An arginine on a short helix, with a leucine one turn away and acidic residues nearby, marks this site on a MmcQ/YjbR family DNA-binding protein from Rikenellaceae. The binder is a nanobody, numbered sequentially along its chain rather than by an antibody scheme. All structures and outcomes here are computed, and none has been tested in the laboratory.

Target: MDILDLREYVLSLPRAEETTPFDDATIVYKIAGKWFMVVDVEDLSHIVIHHPVERGIALRDEWREIVPAWHFNKRYWSSVRLDGDLPEAVVRELIRESYIFTIRHNVTPKARREELLRGAEIVAN

Starting nanobody: QVQLVESGGGLVQVGGSLRLSCVVSGSVGRIVIMGWYRQAPGKRREMVADIYSNGLTSYAGSVKGRFTISRDNAKKTSYLQMNNVKPEDTGVYYCRLLSGGEYWGQGTQVTVSS

Structure prediction before any mutation:
Amino acid sequence: MDILDLREYVLSLPRAEETTPFDDATIVYKIAGKWFMVVDVEDLSHIVIHHPVERGIALRDEWREIVPAWHFNKRYWSSVRLDGDLPEAVVRELIRESYIFTIRHNVTPKARREELLRGAEIVAN
Amino acid sequence: QVQLVESGGGLVQVGGSLRLSCVVSGSVGRIVIMGWYRQAPGKRREMVADIYSNGLTSYAGSVKGRFTISRDNAKKTSYLQMNNVKPEDTGVYYCRLLSGGEYWGQGTQVTVSS
């Protein structure tokens, strides 16, 4: 699975930002200042994504490539391996889900959240 | 204060070659991505090439096989080698840097003439 194709996809999400908040090779993708995906350039074999608790449990039960994220709140963050049998379409959907979940649960005020969700629905629906 | 200075732009004939340089000055942390973007009149700025700190490169489909990005970490410089240029390559070329923040150069004009 090509990380650069995934990068193109994540940057196609409305108002997504690519940032480097640390003095290392960590890239953080943000929506309205909130983190929704993390990549380490020194280890492109996985990505880290955001999800509701119950979704994370289901994902880790379904896919061996999906495990609790190292150094994150493991209830809401999972590591997704890209070098296994996980279909690219599934990974793209997980990225989109992470983006939507982050807007719904971390972005304030409600009016801003609703504005961002309308933009995202144009792409999804 | 971080500054990106592009050089090497100018007039080039169709099928010709041109080499752009971007020098980073000032105090920066780890340079994670150096890149080149371009903007033609009336169009949005588009990615041309990126080079990552681990040496991985990415190209727009329209330039793949014709353009080559490289970086010299000791000189804090990225290069864009433009070969077999076409009229659609005309535009302002911007250097981009991701290093604890996002930085852009002022741009350098590339004009491809027949």

Each trial makes a change to the parent sequence, the best design up to that point, and is compared with it.

## Trial 1: T57S

What does T57S in CDR2 do? Predicted affinity is essentially unchanged. Threonine and serine both only graze the target's L4, so the missing methyl group probably has little to do. The parent sequence keeps T57.

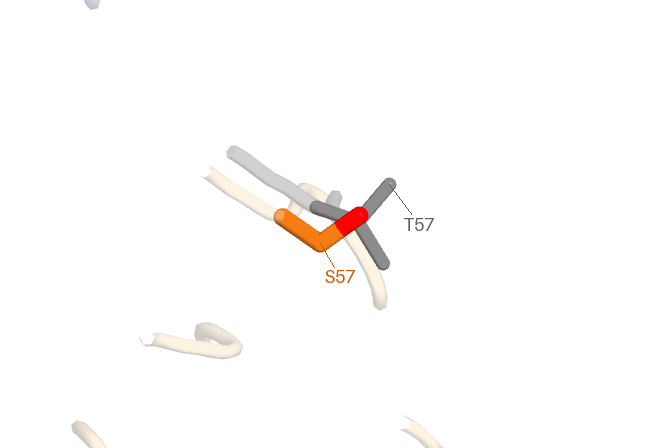
T57S, with the old side chain gray and the new one orange; target residues, blue in these close-ups, are too distant to be drawn here. Dashes in these pictures mark polar contacts in a single prediction; the text follows the consensus of the predictions, so the two can differ.

## Trial 2: S58Q

How does S58Q in CDR2 fare? The modelled interface improves. Serine simply rests against the target's L4. Glutamine keeps that contact and adds hydrogen bonds to the L4 backbone and to R7, suggesting that its longer reach brings an amide to polar partners on the helix. Q58 joins the parent sequence.

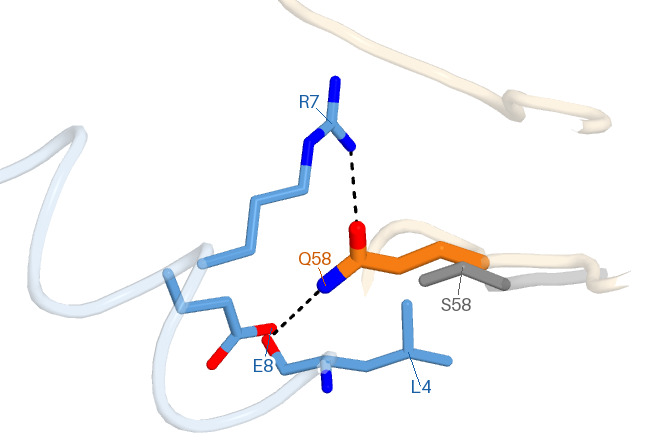
S58Q with target residues L4, R7 and E8.

## Trial 3: R96V

What follows from R96V in CDR3? Computed binding goes down sharply. The binder's R96 forms a salt bridge with the target's E18, despite lying near the like-charged R7. Valine cannot form that bridge, but this variant has no reliable modelled pose, so its contacts cannot be read. R96 stays.

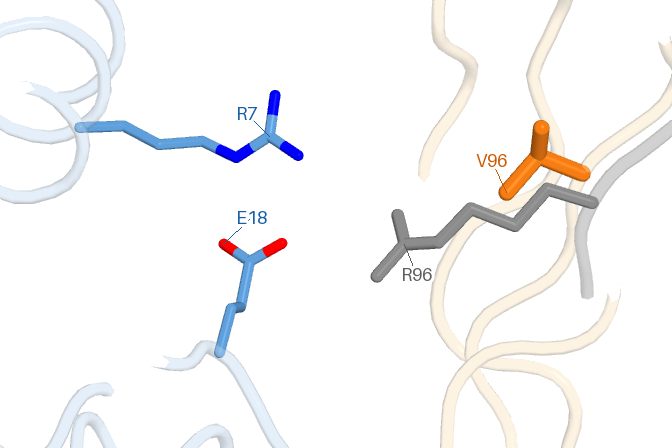
R96V with target residues R7 and E18.

## Trial 4: Q58W

What is the effect of Q58W in CDR2? It is predicted to be harmful. Tryptophan lies against the target's L4 and E8 but makes neither of glutamine's hydrogen bonds. Extra bulk apparently does not replace those polar links, and Q58 remains.

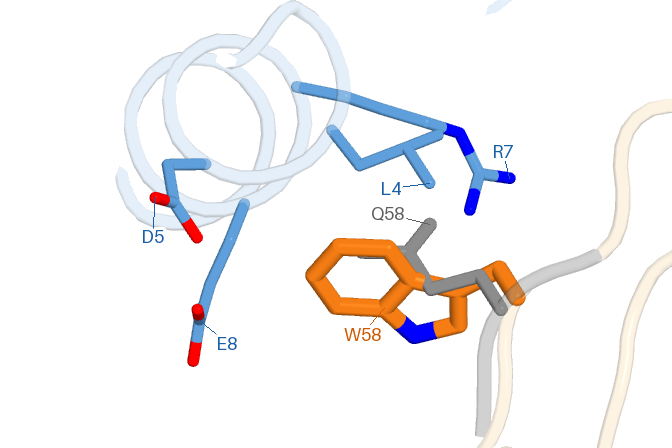
Q58W with target residues L4, D5, R7 and E8.

## Trial 5: S99P

How does the design respond to S99P in CDR3? Predicted affinity decreases. Neither residue does more than brush the target's T20, but the neighbors shift: the binder's L98 gains contact with T19, while its G100 loses a backbone hydrogen bond to T20. Proline's rigid ring may bend the loop unfavorably. S99 is kept.

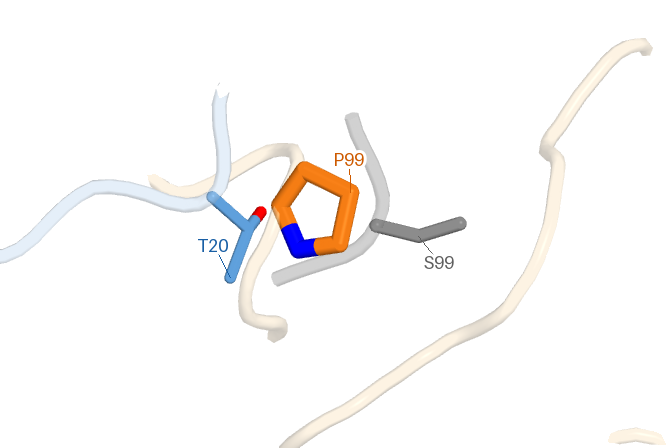
S99P with target residue T20.

## Trial 6: R96N

What happens with R96N in CDR3? The design is predicted to bind far worse. Asparagine finds no stable partner, and the salt bridge to the target's E18 is gone. The binder's Y52 also loses its packing against R7 and I27, and Q58 its hydrogen bond to R7. Since valine fares badly too, arginine's length and charge seem to anchor the wider interface. R96 stays.

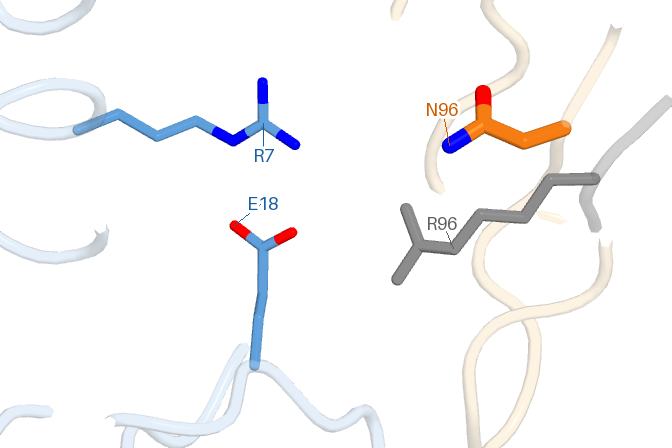
R96N with target residues R7 and E18.

## Trial 7: G100M

What does G100M do in CDR3? Computed binding goes up. Glycine offers only a backbone hydrogen bond to the target's T20. Methionine retains it, adds a bond between the two backbones there, and lays its side chain against F22 and D23. A flexible, nonpolar chain plausibly suits the aromatic F22. M100 is carried forward.

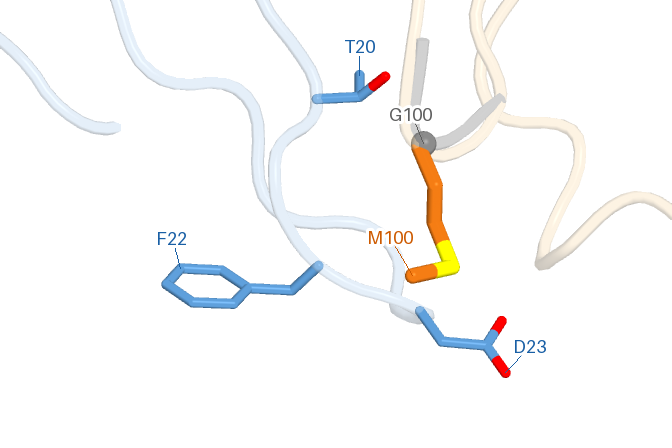
G100M with target residues T20, F22 and D23.

## Trial 8: N54P

How does N54P in CDR2 turn out? The modelled interface deteriorates. Asparagine sits against the target's V41 and hydrogen-bonds to its backbone, whereas proline, with no donor, hardly reaches it. The binder's V32 picks up V41, but Y52 loses I27. The missing hydrogen bond is a likely cause, and N54 remains.

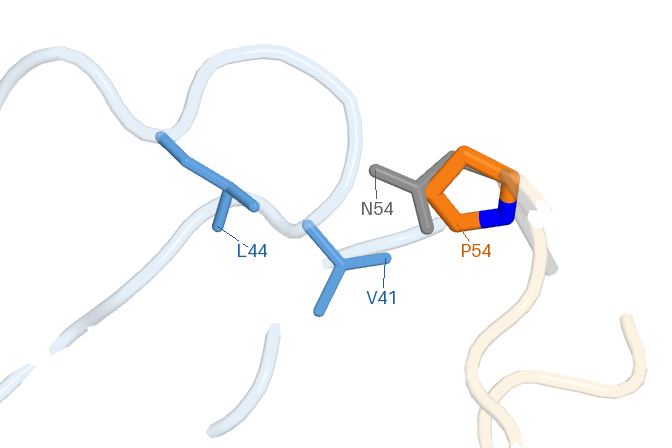
N54P with target residues V41 and L44.

## Trial 9: G29L

What comes of G29L in CDR1? The design is predicted to bind worse. Glycine scarcely meets the target's D23, while leucine presses against it. The binder's R30 gains contact with A25 but loses its backbone hydrogen bond to D23. Trading that bond for a greasy group beside a carboxylate is probably a poor exchange. G29 is kept.

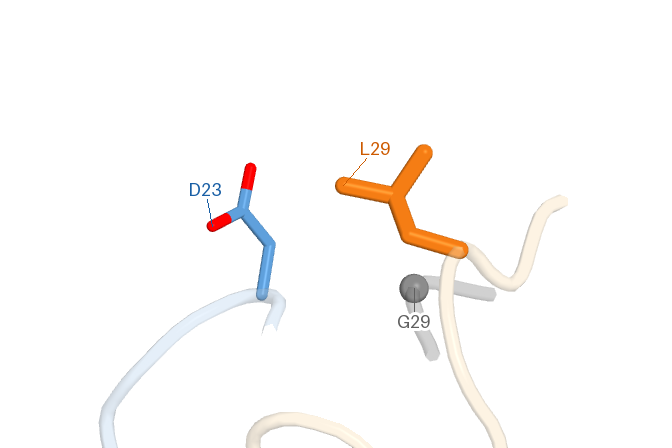
G29L with target residue D23.

## Trial 10: M100N

Does M100N in CDR3 make a difference? Predicted affinity decreases. Asparagine keeps the target's F22 and a backbone hydrogen bond to T20, but loses the D23 contact and the backbone-to-backbone bond. The binder's G101 gains a bond to T20, evidently too little to compensate. The longer, nonpolar M100 seems the better fit and stays.

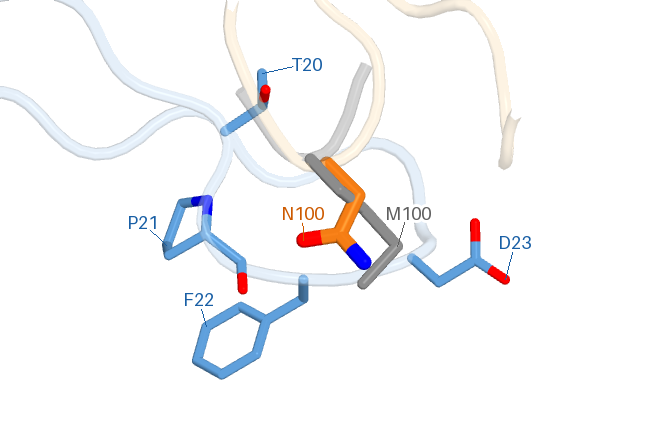
M100N with target residues T20, P21, F22 and D23.

## Trial 11: Y52F

What is the result of Y52F in CDR2? It is predicted to be helpful. Both rings nestle among the target's L4, R7, I27 and V41. Phenylalanine gives up tyrosine's hydrogen bond to R7, while the binder's V32 gains contact with A25. In these largely nonpolar surroundings, burying a hydroxyl may cost more than its bond returns. F52 enters the parent sequence.

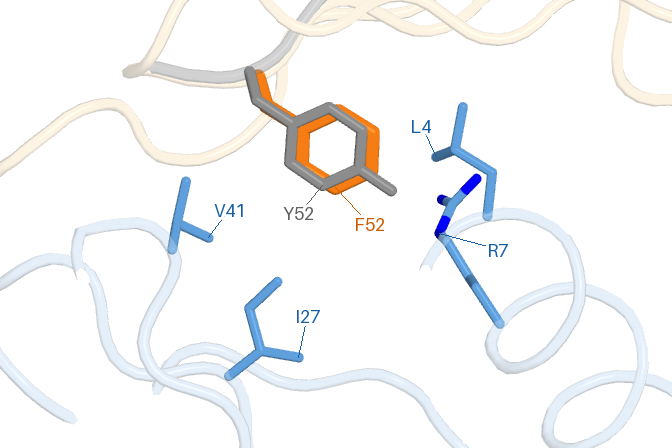
Y52F with target residues L4, R7, I27 and V41.

## Trial 12: I33A

How does I33A in CDR1 fare? Computed binding goes down. Isoleucine leans on the target's I27, whereas alanine holds no lasting contact. The binder's F52 also loses L4, and M100 loses its backbone pairing with T20, although G101 gains a bond there. I33 appears to support the surrounding packing, and it is retained.

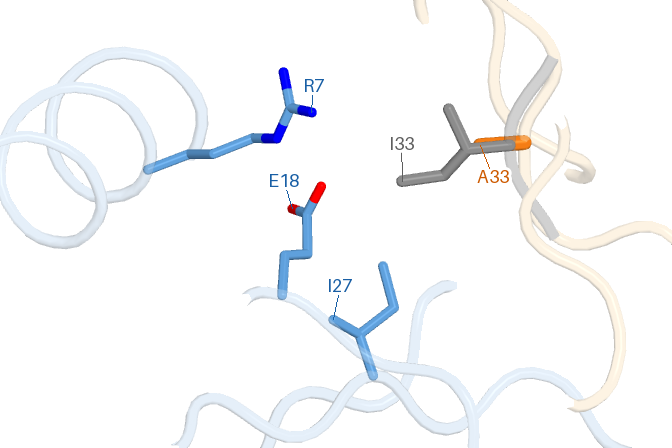
I33A with target residues R7, E18 and I27.

## Trial 13: G29R

What happens with G29R in CDR1? It is predicted to be harmless, with no clear gain. Unlike glycine, arginine lies against the target's D23 and forms a salt bridge, but the binder's G101 loses its backbone pairing with T20. These effects may cancel. Arginine seems to suit this acidic neighbor better than leucine does, yet the parent sequence keeps G29.

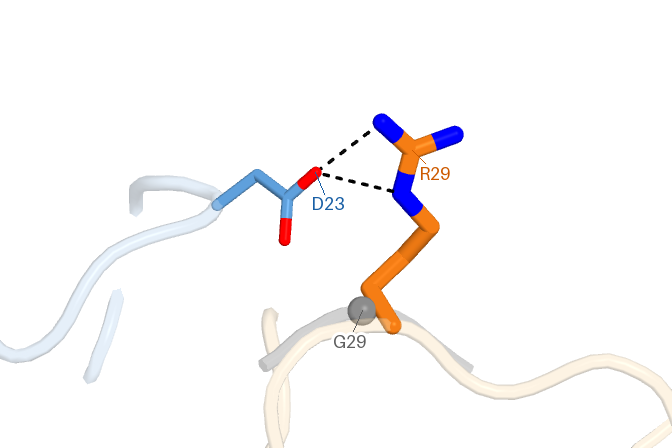
G29R with target residue D23.

## Trial 14: R30K

What does R30K in CDR1 do? Computed binding holds about level. Lysine preserves the salt bridge to the target's E42, the backbone hydrogen bond to D23 and the contact with D24, and also touches A25. Either long, positive side chain seems adequate, and R30 stays.

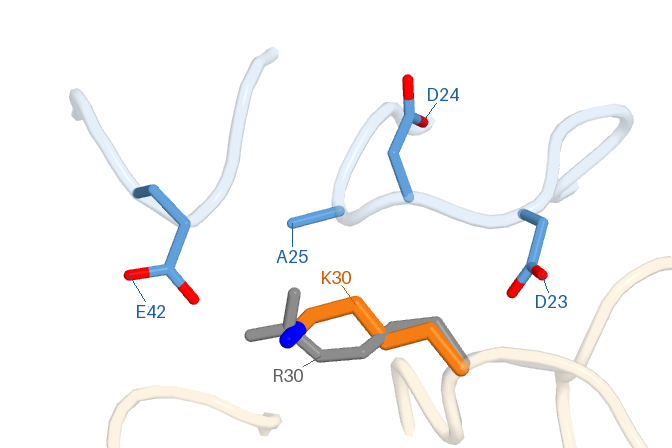
R30K with target residues D23, D24, A25 and E42.

## Trial 15: D50G

What follows from D50G in CDR2? The modelled interface deteriorates greatly. Aspartate forms a salt bridge with the target's R7, while glycine makes no persistent contact, and the binder's G101 also loses its backbone pairing with T20. R7 is probably left without a countercharge, close to the binder's positive R96. D50 remains.

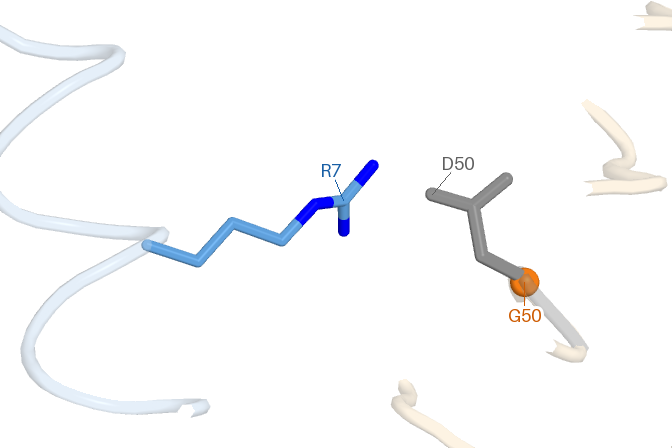
D50G with target residue R7.

## Trial 16: L98I

How does L98I in CDR3 turn out? It is predicted to be harmful. Leucine spans the target's E18 and T20, but isoleucine reaches only T20. The binder's I33 moves from I27 to E18, V32 loses A25, and S99 loses its backbone hydrogen bond to T20. Branching nearer the backbone may disturb the fit. L98 is kept.

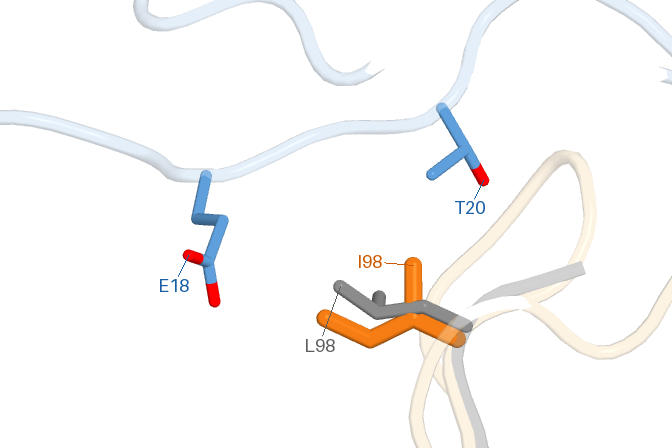
L98I with target residues E18 and T20.

## Trial 17: L98R

What is the effect of L98R in CDR3? Predicted affinity decreases. Arginine contacts the target's T19 and T20 and hydrogen-bonds to T20, but gives up leucine's contact with E18. The binder's R96 loses its E18 salt bridge, I33 loses I27, and F52 loses L4. Taken with the isoleucine result, this suggests that leucine's shape keeps its neighbors in place. L98 stays.

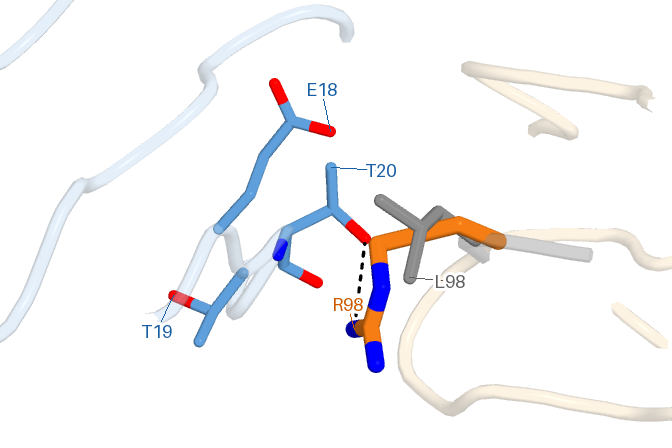
L98R with target residues E18, T19 and T20.

## The resulting design

The best design carries S58Q+G100M+Y52F. It is predicted to bind far better than the starting nanobody, and its interface is modelled with confidence.

Final nanobody: QVQLVESGGGLVQVGGSLRLSCVVSGSVGRIVIMGWYRQAPGKRREMVADIFSNGLTQYAGSVKGRFTISRDNAKKTSYLQMNNVKPEDTGVYYCRLLSMGEYWGQGTQVTVSS

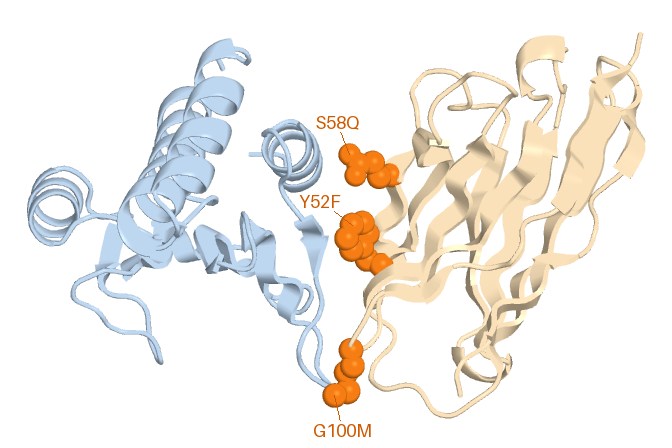
The final complex, with the target pale blue, the binder pale orange and the side chains that differ from the start as orange spheres.

## What this target wants

Above all, the predictions favor two salt bridges: binder D50 to target R7, and binder R96 to target E18. Replacing either binder residue brings the largest computed losses.

Around these, they favor closely fitted nonpolar side chains: phenylalanine at binder position 52 among the target's L4, R7, I27 and V41, isoleucine at 33 against I27, leucine at 98 across E18 and T20, and methionine at 100 on F22 and D23. Amides suit positions 54 and 58, where they reach the target's backbone at V41 and L4, and the CDR3 backbone lies hydrogen-bonded along T20.

There is some latitude at binder position 30, where arginine or lysine pairs with the target's E42, at 57 for threonine or serine, and at 29 for glycine or arginine. The predictions argue against proline at 54 or 99, tryptophan at 58, leucine at 29, alanine at 33, asparagine at 100, and isoleucine or arginine at 98. A new contact is worth judging by what it costs the neighboring residues.